The surface this antibody Fv covers on small ribosomal subunit protein bS6, from the Terrabacteria group, is mostly strand, with a helix alongside. Acidic and basic side chains lie there among hydrophobic ones, including a tryptophan.

Target sequence: MRQYELMCILNPDLEESRIDEIVNRFQEIVRNNGGEVQGVDKWGKKRLAYPIKRFHDGYYVVMNFTGNNELLKELDRIAKITEENLRHIIVRRD

Starting design: VH: QVQLKQSGPGLVQPGGSLSITCTVSGFSLTSYSVHWVRQSPGKGLEWLGVILSSGFTDYNTPFTSRLSINKDNSKSQVFFKMNSLQSNDTAIYYCARRGQYEDEVIKYWGQGTLVTVSA VL: DIQMTQSPVILSVSPGERVSFSCRASQSISNKLHWYQQRTNGSPRLLIKYASTLESGIPSRFSGSGSGTDFTLSINSVESEDIADYYCQQSDLMPRTFGAGTKLELK

The two are predicted to dock like this:
Amino acid sequence: MRQYELMCILNPDLEESRIDEIVNRFQEIVRNNGGEVQGVDKWGKKRLAYPIKRFHDGYYVVMNFTGNNELLKELDRIAKITEENLRHIIVRRD
Amino acid sequence: QVQLKQSGPGLVQPGGSLSITCTVSGFSLTSYSVHWVRQSPGKGLEWLGVILSSGFTDYNTPFTSRLSINKDNSKSQVFFKMNSLQSNDTAIYYCARRGQYEDEVIKYWGQGTLVTVSA
Amino acid sequence: DIQMTQSPVILSVSPGERVSFSCRASQSISNKLHWYQQRTNGSPRLLIKYASTLESGIPSRFSGSGSGTDFTLSINSVESEDIADYYCQQSDLMPRTFGAGTKLELK
């Protein structure tokens, strides 16, 4: 089990309830795959340096969690197919 | 109960550095972001930056070259450091925490730290 | 950055009067507008969140309204303890920005 951080940039036009649904789904993936969610920050809407899919703003979310390589693969897979997710990165923090 | 307590007032010479420690209680720094805001006669309330529960930082653009925010989760402390102070940096500096369910709302404020940059 | 414009700069009133504080954003911020009170020598105190939601523990004489760019804080019957500075703050787009404030004072 290692410590990781997911940062994602969501569609800036989403209602807060939809943002919460997406974030909860990512948390469930962590928990259901043997990991632990250590923290979630809904950072907020921020102007992008360059447009992503024609959006000039993005809604930033950061999640810290523990997990293994199998969890990372599943989380990355689900993040890639989540239409409202414009971009994401997972980095190791330990 | 949620509290943020700041280190005491500072006198800084022009070009000098400012360090403020914000010690928190009633919550964990692994669960909540901490914001920094200053209040000056010239510019009023000014958002300076945030350290997220993850440790990620975001700084207001004018301060990116001279502001550093760090924390020690085990000691419940957030460290604010700003370099190259000038007279217009004289202000009351606050650390503050968001609401429990309102990520966007700054709710709990420290007592403030008066920082005077001598002429 | 989103500019927040508060007016007037000073409101002078007698106890019991109704007052309103104006805050205008330089672009639409939907309902992402929050109001703070600051008494002399005090830290800011959250009054209203999301334009119209009263924070727990805040007297019901305070209310907020508006959306988009134009927002109003109201006190329906001013009490002496309400003498303070009042600030609006937007959270729609980083960086968070504040208005310059409106001072409420007694005649």
């Amino acid at each position: 089990m290692r410590q990781y951080e997911l940062m994602c940039i969501l569609n800036p036009d989403l209602e807060e309830s939809r943002i919460d649904e997406i974030v909860n789904r990512f948390q469930e993936i962590v928990r259901n795959n043997g990991g632990e969610v250590q923290g979630v920050d809904k950072w907020g809407k921020k102007r992008l340096a360059y447009p992503i899919k024609r959006f000039h703003d993005g809604y930033y979310v950061v999640m810290n969690f523990t997990g293994n390589n199998e969890l990372l693969k599943e989380l990355d897979r689900i993040a890639k197919i989540t239409e409202e997710n414009l971009r994401h990165i997972i980095v190791r923090r330990d | 109960q949620v509290q943020l307590k700041q280190s005491g007032p500072g006198l800084v010479q022009p070009g000098g550095s400012l360090s403020i420690t914000c010690t928190v209680s009633g919550f964990s720094l692994t669960s909540y972001s901490v914001h920094w805001v200053r209040q000056s006669p010239g510019k009023g309330l000014e958002w300076l930056g945030v350290i997220l529960s993850s440790g990620f930082t975001d700084y207001n653009t004018p301060f990116t070259s001279r502001l550093s925010i760090n924390k020690d989760n085990s000691k419940s402390q957030v460290f604010f450091k700003m370099n190259s102070l000038q007279s217009n940096d004289t202000a009351i500096y606050y650390c503050a925490r968001r609401g429990q369910y309102e990520d966007e709302v700054i709710k709990y404020w420290g007592q403030g730290t008066l920082v005077t940059v001598s002429a | 950055d989103i500019q927040m414009t508060q007016s007037p700069v000073i409101l002078s009133v007698s106890p019991g009067e109704r007052v309103s504080f104006s805050c205008r954003a330089s672009q639409s911020i939907s309902n992402k507008l929050h109001w703070y009170q600051q008494r002399t020598n005090g830290s800011p105190r959250l009054l209203i969140k999301y334009a119209s939601t009263l924070e727990s523990g805040i007297p019901s004489r305070f209310s907020g309204s508006g959306s988009g760019t134009d927002f109003t804080l109201s006190i329906n019957s001013v009490e002496s303890e309400d003498i303070a500075d009042y600030y609006c703050q937007q959270s729609d787009l980083m960086p968070r920005t504040f208005g310059a404030g409106t001072k409420l004072e007694l005649k």

Nothing here is measured: the structures are predicted, and the effect of each swap is inferred from how a model rates the interface. Numbering runs sequentially along each chain, and binder residues are marked VH or VL.

At the start, CDR-H2 lies against target E5, M7, D41 and W43, CDR-H3 meets target K42, and CDR-L3 runs along target W43, K45 and K46. Each variant is compared with the parent sequence, meaning the best design so far.

Q: What comes of swapping Y to F at position 50 of VL?

A: Predicted binding is about the same. Neither ring makes a steady target contact from this CDR-L2 site, so the hydroxyl seems to matter little at this stage. The parent sequence stays.

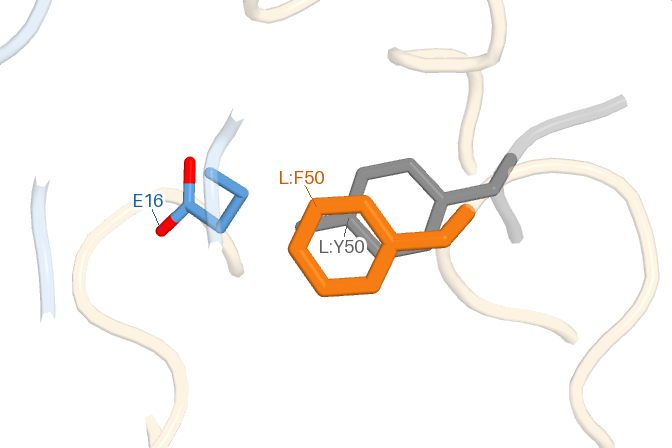
Y to F at VL position 50 with target E16; in the close-ups, old side chains are gray, new ones orange and target residues blue. Throughout, dashed lines are the polar contacts of just the one model drawn; the discussion ignores those that don't recur across predictions.

Q: How does L to N at position 52 fare with F to L at position 56, both in VH?

A: The variant is a poorer predicted binder and is dropped. In CDR-H2, VH L52 rests on target D41 and W43, and VH F56 on target M7. The variant cannot be placed reliably. A polar amide and a smaller side chain may cover this patch less well, but their effects cannot be separated.

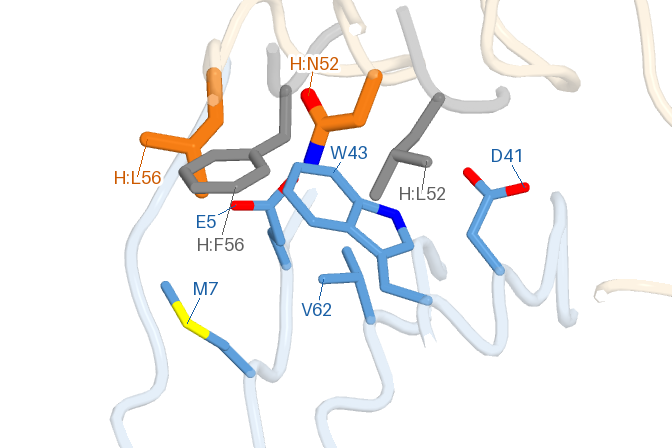
L to N at VH position 52 and F to L at VH position 56, with target E5, M7, D41, W43 and V62.

Q: What about L to E at position 93 of VL?

A: This is a far poorer predicted binder, and it is discarded. VL L93, in CDR-L3, lies against target K45 and K46. An acid might seem suited to lysines, yet no dependable pose emerges. The leucine probably serves by covering their long hydrocarbon stems.

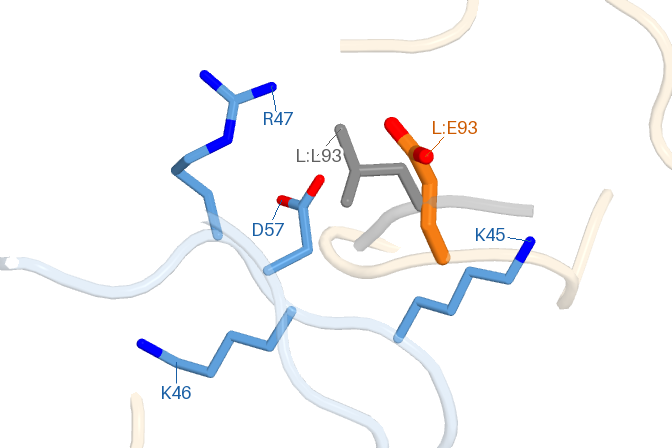
L to E at VL position 93, with target K45, K46, R47 and D57.

Q: What if VH takes L to N at position 52 and D to G at position 58?

A: The result is a much poorer predicted binder, with an uncertain pose, and is not kept. Besides replacing the leucine on target D41 and W43, it removes VH D58, which touches target W43 and forms a salt bridge with target K46. Disturbing both neighbors of the tryptophan may be costly.

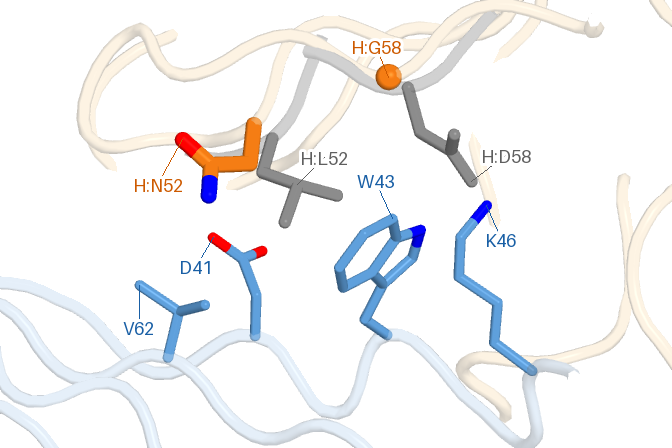
L to N at VH position 52 and D to G at VH position 58, laid onto the parent's pose, with target D41, W43, K46 and V62.

Q: How does T to S at position 30 of VH do with L to V at position 93 of VL?

A: Together they make a far poorer predicted binder, so the parent sequence stands. VH T30, in CDR-H1, only grazes target Q38 and G39, whereas VL L93 sits on target K45 and K46. Valine may be too short to reach them, though the variant's pose is unresolved and neither swap is isolated.

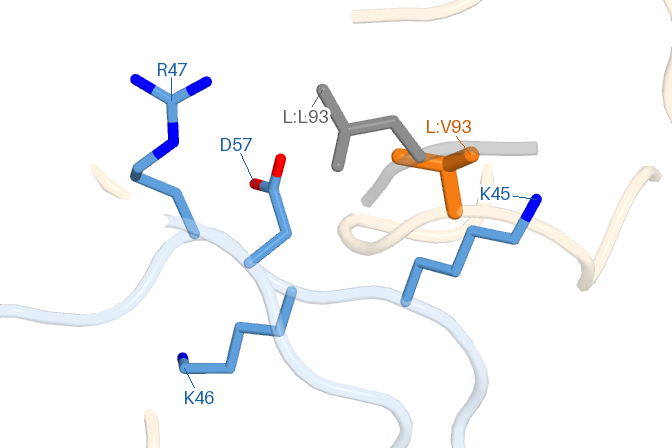
L to V at VL position 93, with target K45, K46, R47 and D57.

Q: And L to G at position 93 of VL, on its own?

A: It too is a much poorer predicted binder and is set aside. Glycine leaves nothing to lay against target K45 and K46 and may loosen the loop. The model finds no convincing placement, which fits a need for hydrophobic bulk here.

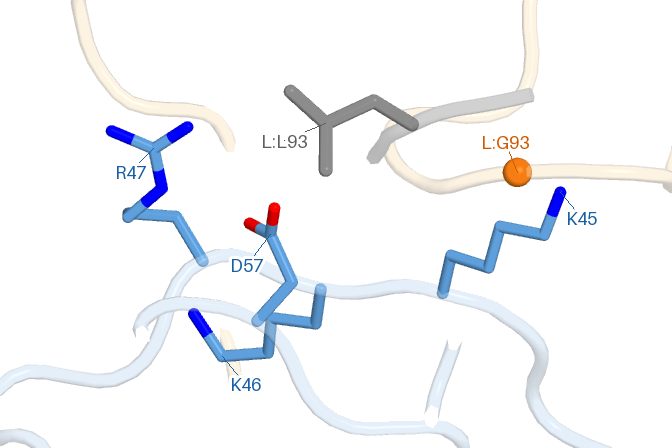
L to G at VL position 93, with target K45, K46, R47 and D57.

Q: What follows from S to N at position 54 of VH plus D to Y at position 92 of VL?

A: A far poorer predicted binder follows, and neither swap is retained. In the parent, VH S54 touches target E5, and VL D92 forms a salt bridge with target K45. Losing that charge pair is a plausible cause, but without a trustworthy pose the asparagine's part is unknown.

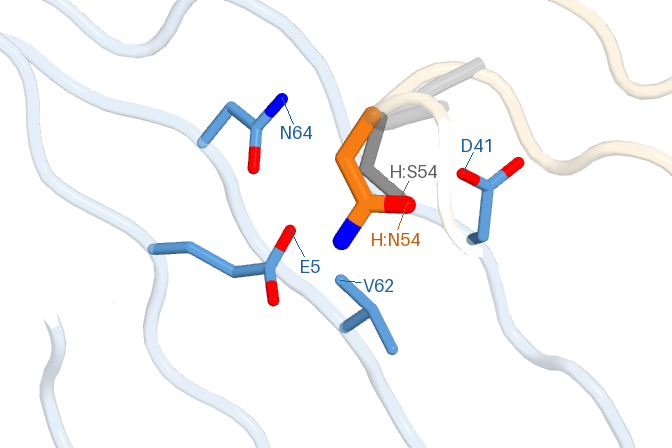
S to N at VH position 54, laid onto the parent's pose, with target E5, D41, V62 and N64.

Q: How about S to P at position 54 with D to L at position 103, both in VH?

A: This pair gives a much poorer predicted binder and is abandoned. VH D103, in CDR-H3, lies against target K42 and pairs with its charge, which leucine cannot do. Proline, replacing the serine beside target E5, may also distort CDR-H2. The pose is too uncertain to tell.

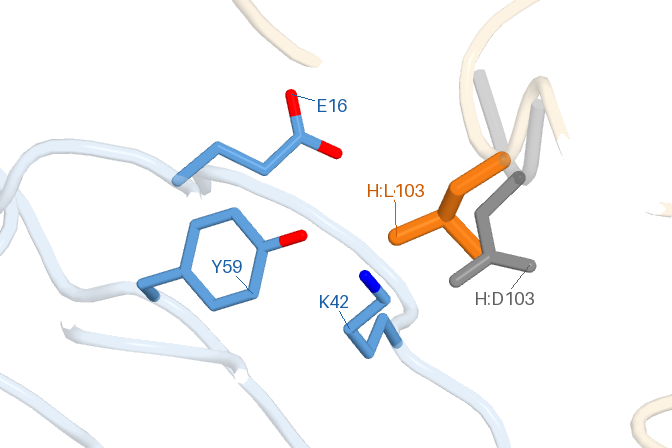
D to L at VH position 103, laid onto the parent's pose, with target E16, K42 and Y59.

Q: What does D to E at position 103 of VH do?

A: The variant is predicted to bind about as well as the parent sequence, which stays. The longer acid still rests against target K42 but no longer forms the salt bridge. That particular bridge therefore seems dispensable, at least while the charge and packing remain.

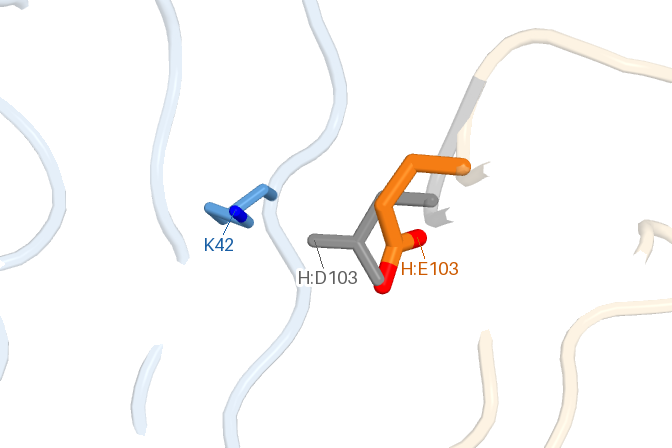
D to E at VH position 103, with target K42.

Q: What happens with S to V at position 54 of VH?

A: The variant is a better predicted binder and becomes the parent sequence. Where serine touched target E5, valine nestles against target D41, V62 and N64, with a backbone hydrogen bond to D41. Elsewhere, VH F56 gains contact with target V62, and VL Y50 hydrogen-bonds to target E16. A small, branched hydrophobic group seems to seat CDR-H2 more snugly on the strands.

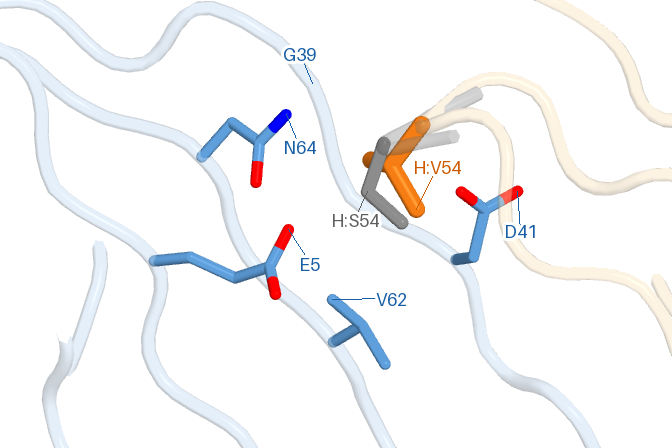
S to V at VH position 54, with target E5, G39, D41, V62 and N64.

Q: What is the effect of F to D at position 56 with D to N at position 58, both in VH?

A: They yield a far poorer predicted binder, which is dropped. VH F56 now covers target E5, M7, W43 and V62, while VH D58 hydrogen-bonds to target W43 and pairs with target K46. No reliable pose is found. An acid near E5 could be repelled, and the neutral asparagine cannot form a salt bridge with K46; either could hurt.

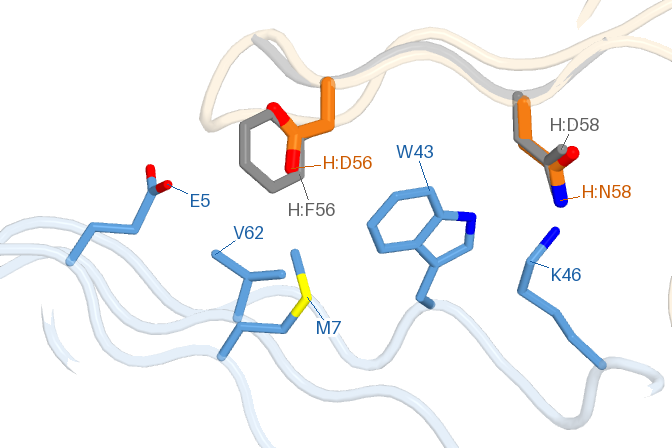
F to D at VH position 56 and D to N at VH position 58, laid onto the parent's pose, with target E5, M7, W43, K46 and V62.

Q: How does D to L at position 92 of VL turn out?

A: Alone, it makes a much poorer predicted binder, and the aspartate stays. Leucine cannot keep the salt bridge to target K45, and the complex has no settled pose. With only one swap involved, this is good reason to suspect that the charge pair matters.

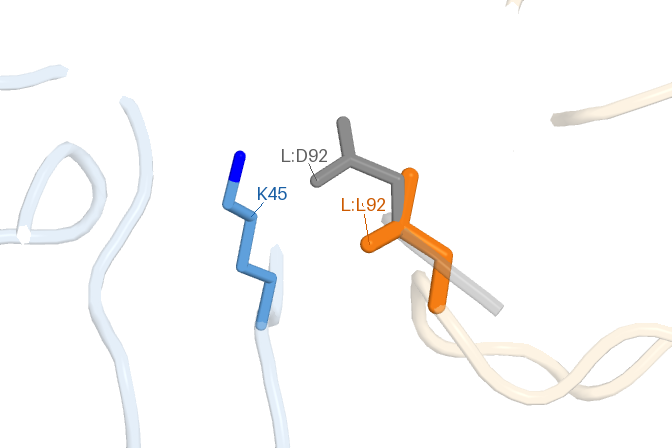
D to L at VL position 92, with target K45.

Q: And F to R at position 56 of VH?

A: This is a better predicted binder, and it takes over as the parent sequence. Phenylalanine lay across target E5, M7, W43 and V62. Arginine keeps the packing on E5 and W43 and adds a salt bridge to E5. Its long stem and positive tip probably suit a site where an acid borders hydrophobic residues.

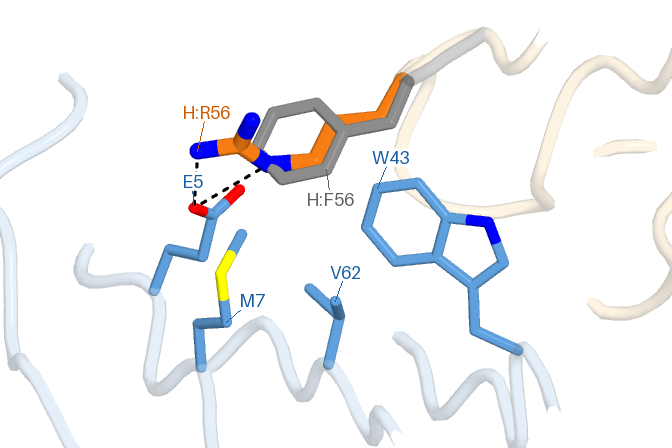
F to R at VH position 56, with target E5, M7, W43 and V62.

Q: What results from S to G at position 33 of VH with L to P at position 93 of VL?

A: The variant is a far poorer predicted binder and goes no further. VH S33, in CDR-H1, only brushes target D41. Proline removes the leucine lying on target K45 and K46 and could bend CDR-L3. That fits the earlier swaps there, but the pose is uncertain and the glycine may contribute.

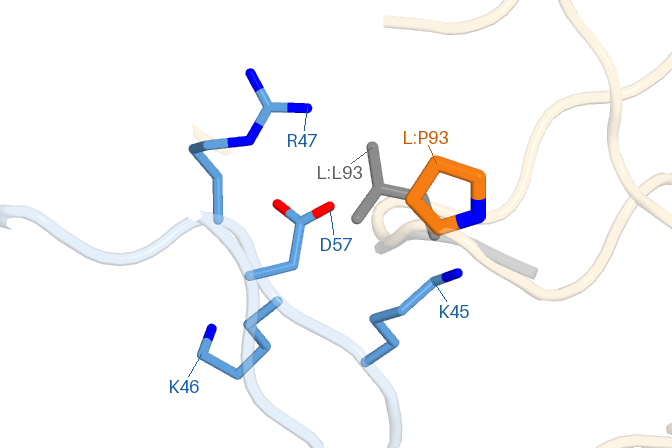
L to P at VL position 93, laid onto the parent's pose, with target K45, K46, R47 and D57.

Q: What about E to N at position 104 of VH together with M to Y at position 94 of VL?

A: The pair makes a better predicted binder, and both swaps enter the parent sequence. VH E104 sat near the like charge of target E16; the neutral asparagine only skims target E16, K42, W43, G44 and Y59.

VL M94 touched target K46 and made a backbone-to-backbone hydrogen bond with target K45. Tyrosine keeps both, adds packing on target W43 and G44, and hydrogen-bonds to the W43 backbone, although VH D58 loses its hydrogen bond to W43. Reduced repulsion, fuller packing or both could explain the gain.

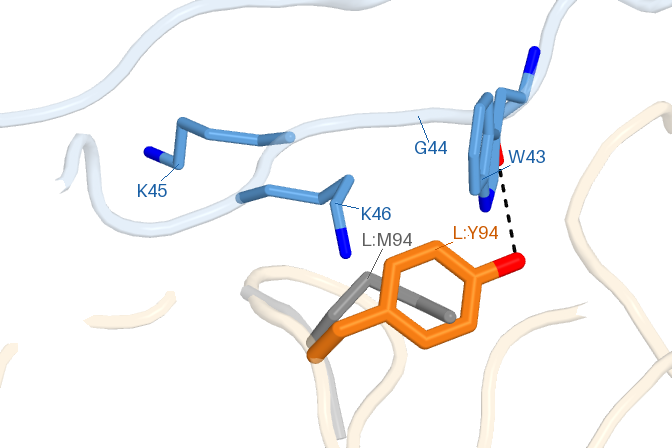
M to Y at VL position 94, with target W43, G44, K45 and K46.

Q: What if L to I at position 52 of VH accompanies Y to M at position 94 of VL?

A: A much poorer predicted binder results, so the parent sequence holds. Isoleucine keeps contact with target W43 but trades target D41 for V62, and VH V54 loses its contacts with target G39 and D41, including the backbone hydrogen bond. Methionine gives up tyrosine's hold on target W43 and G44. A new salt bridge from VL K32 to target E16 apparently cannot compensate. Both sites lose something, so neither swap can be singled out.

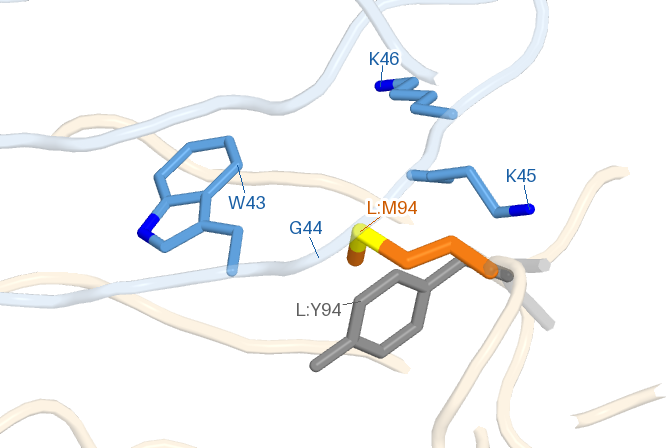
Y to M at VL position 94, with target W43, G44, K45 and K46.

Q: How does L to F at position 52 of VH fare with D to Y at position 92 of VL?

A: This variant is a far poorer predicted binder and is not adopted. Phenylalanine touches target D41 and W43 just as leucine does, while tyrosine replaces the salt bridge to target K45 with packing and a hydrogen bond. Elsewhere, VL L93 reaches target D57, and VH D103 no longer sits near the like charge of target D20. The lost bridge is a likely cause, given the other swaps at VL position 92, though the larger ring in VH may also matter.

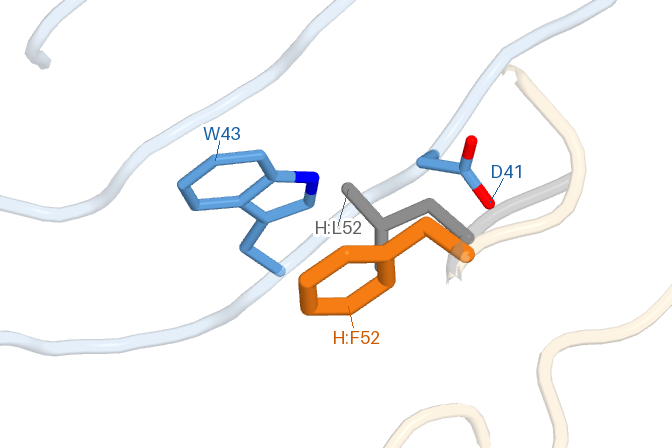
L to F at VH position 52, with target D41 and W43.

The best design overall carries S to V at position 54, F to R at position 56 and E to N at position 104 in VH, plus M to Y at position 94 in VL. It is a far better predicted binder than the start, and its interface is modelled with confidence.

Final design: VH: QVQLKQSGPGLVQPGGSLSITCTVSGFSLTSYSVHWVRQSPGKGLEWLGVILSVGRTDYNTPFTSRLSINKDNSKSQVFFKMNSLQSNDTAIYYCARRGQYEDNVIKYWGQGTLVTVSA VL: DIQMTQSPVILSVSPGERVSFSCRASQSISNKLHWYQQRTNGSPRLLIKYASTLESGIPSRFSGSGSGTDFTLSINSVESEDIADYYCQQSDLYPRTFGAGTKLELK

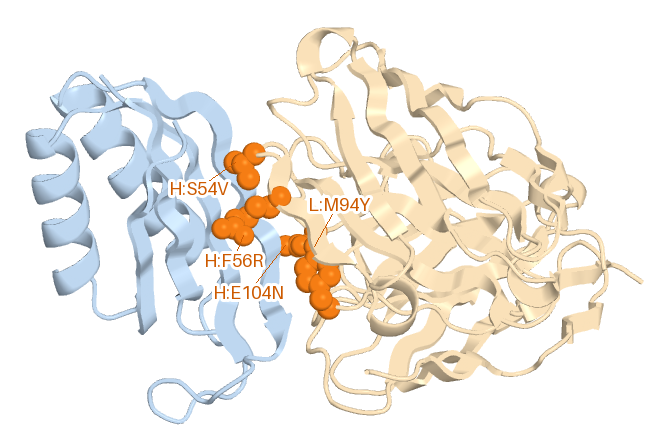
The whole final complex, with the target pale blue, the binder pale orange and side chains that differ from the start as orange spheres.

For this target, the predictions favor gripping the strand from D41 to K46 with both CDR-H2 and CDR-L3. In VH, that means a small hydrophobic residue at position 54 against target V62, and a long positive one at 56 to pair with target E5. VH S53 hydrogen-bonds to target D41, while VH L52 and D58 flank target W43, the aspartate also pairing with K46; those two look worth keeping, though neither is swapped alone. Either acid serves at VH position 103, beside target K42.

In VL, the predictions favor an acid at position 92 for target K45 and leucine at 93 along the lysine stems. Tyrosine at VL position 94 and a neutral residue at VH position 104 are favored as a pair. The changes to avoid are removing the charge at VL position 92, shrinking or charging VL L93 and, less certainly, placing an acid near target E5 or reshaping VH L52.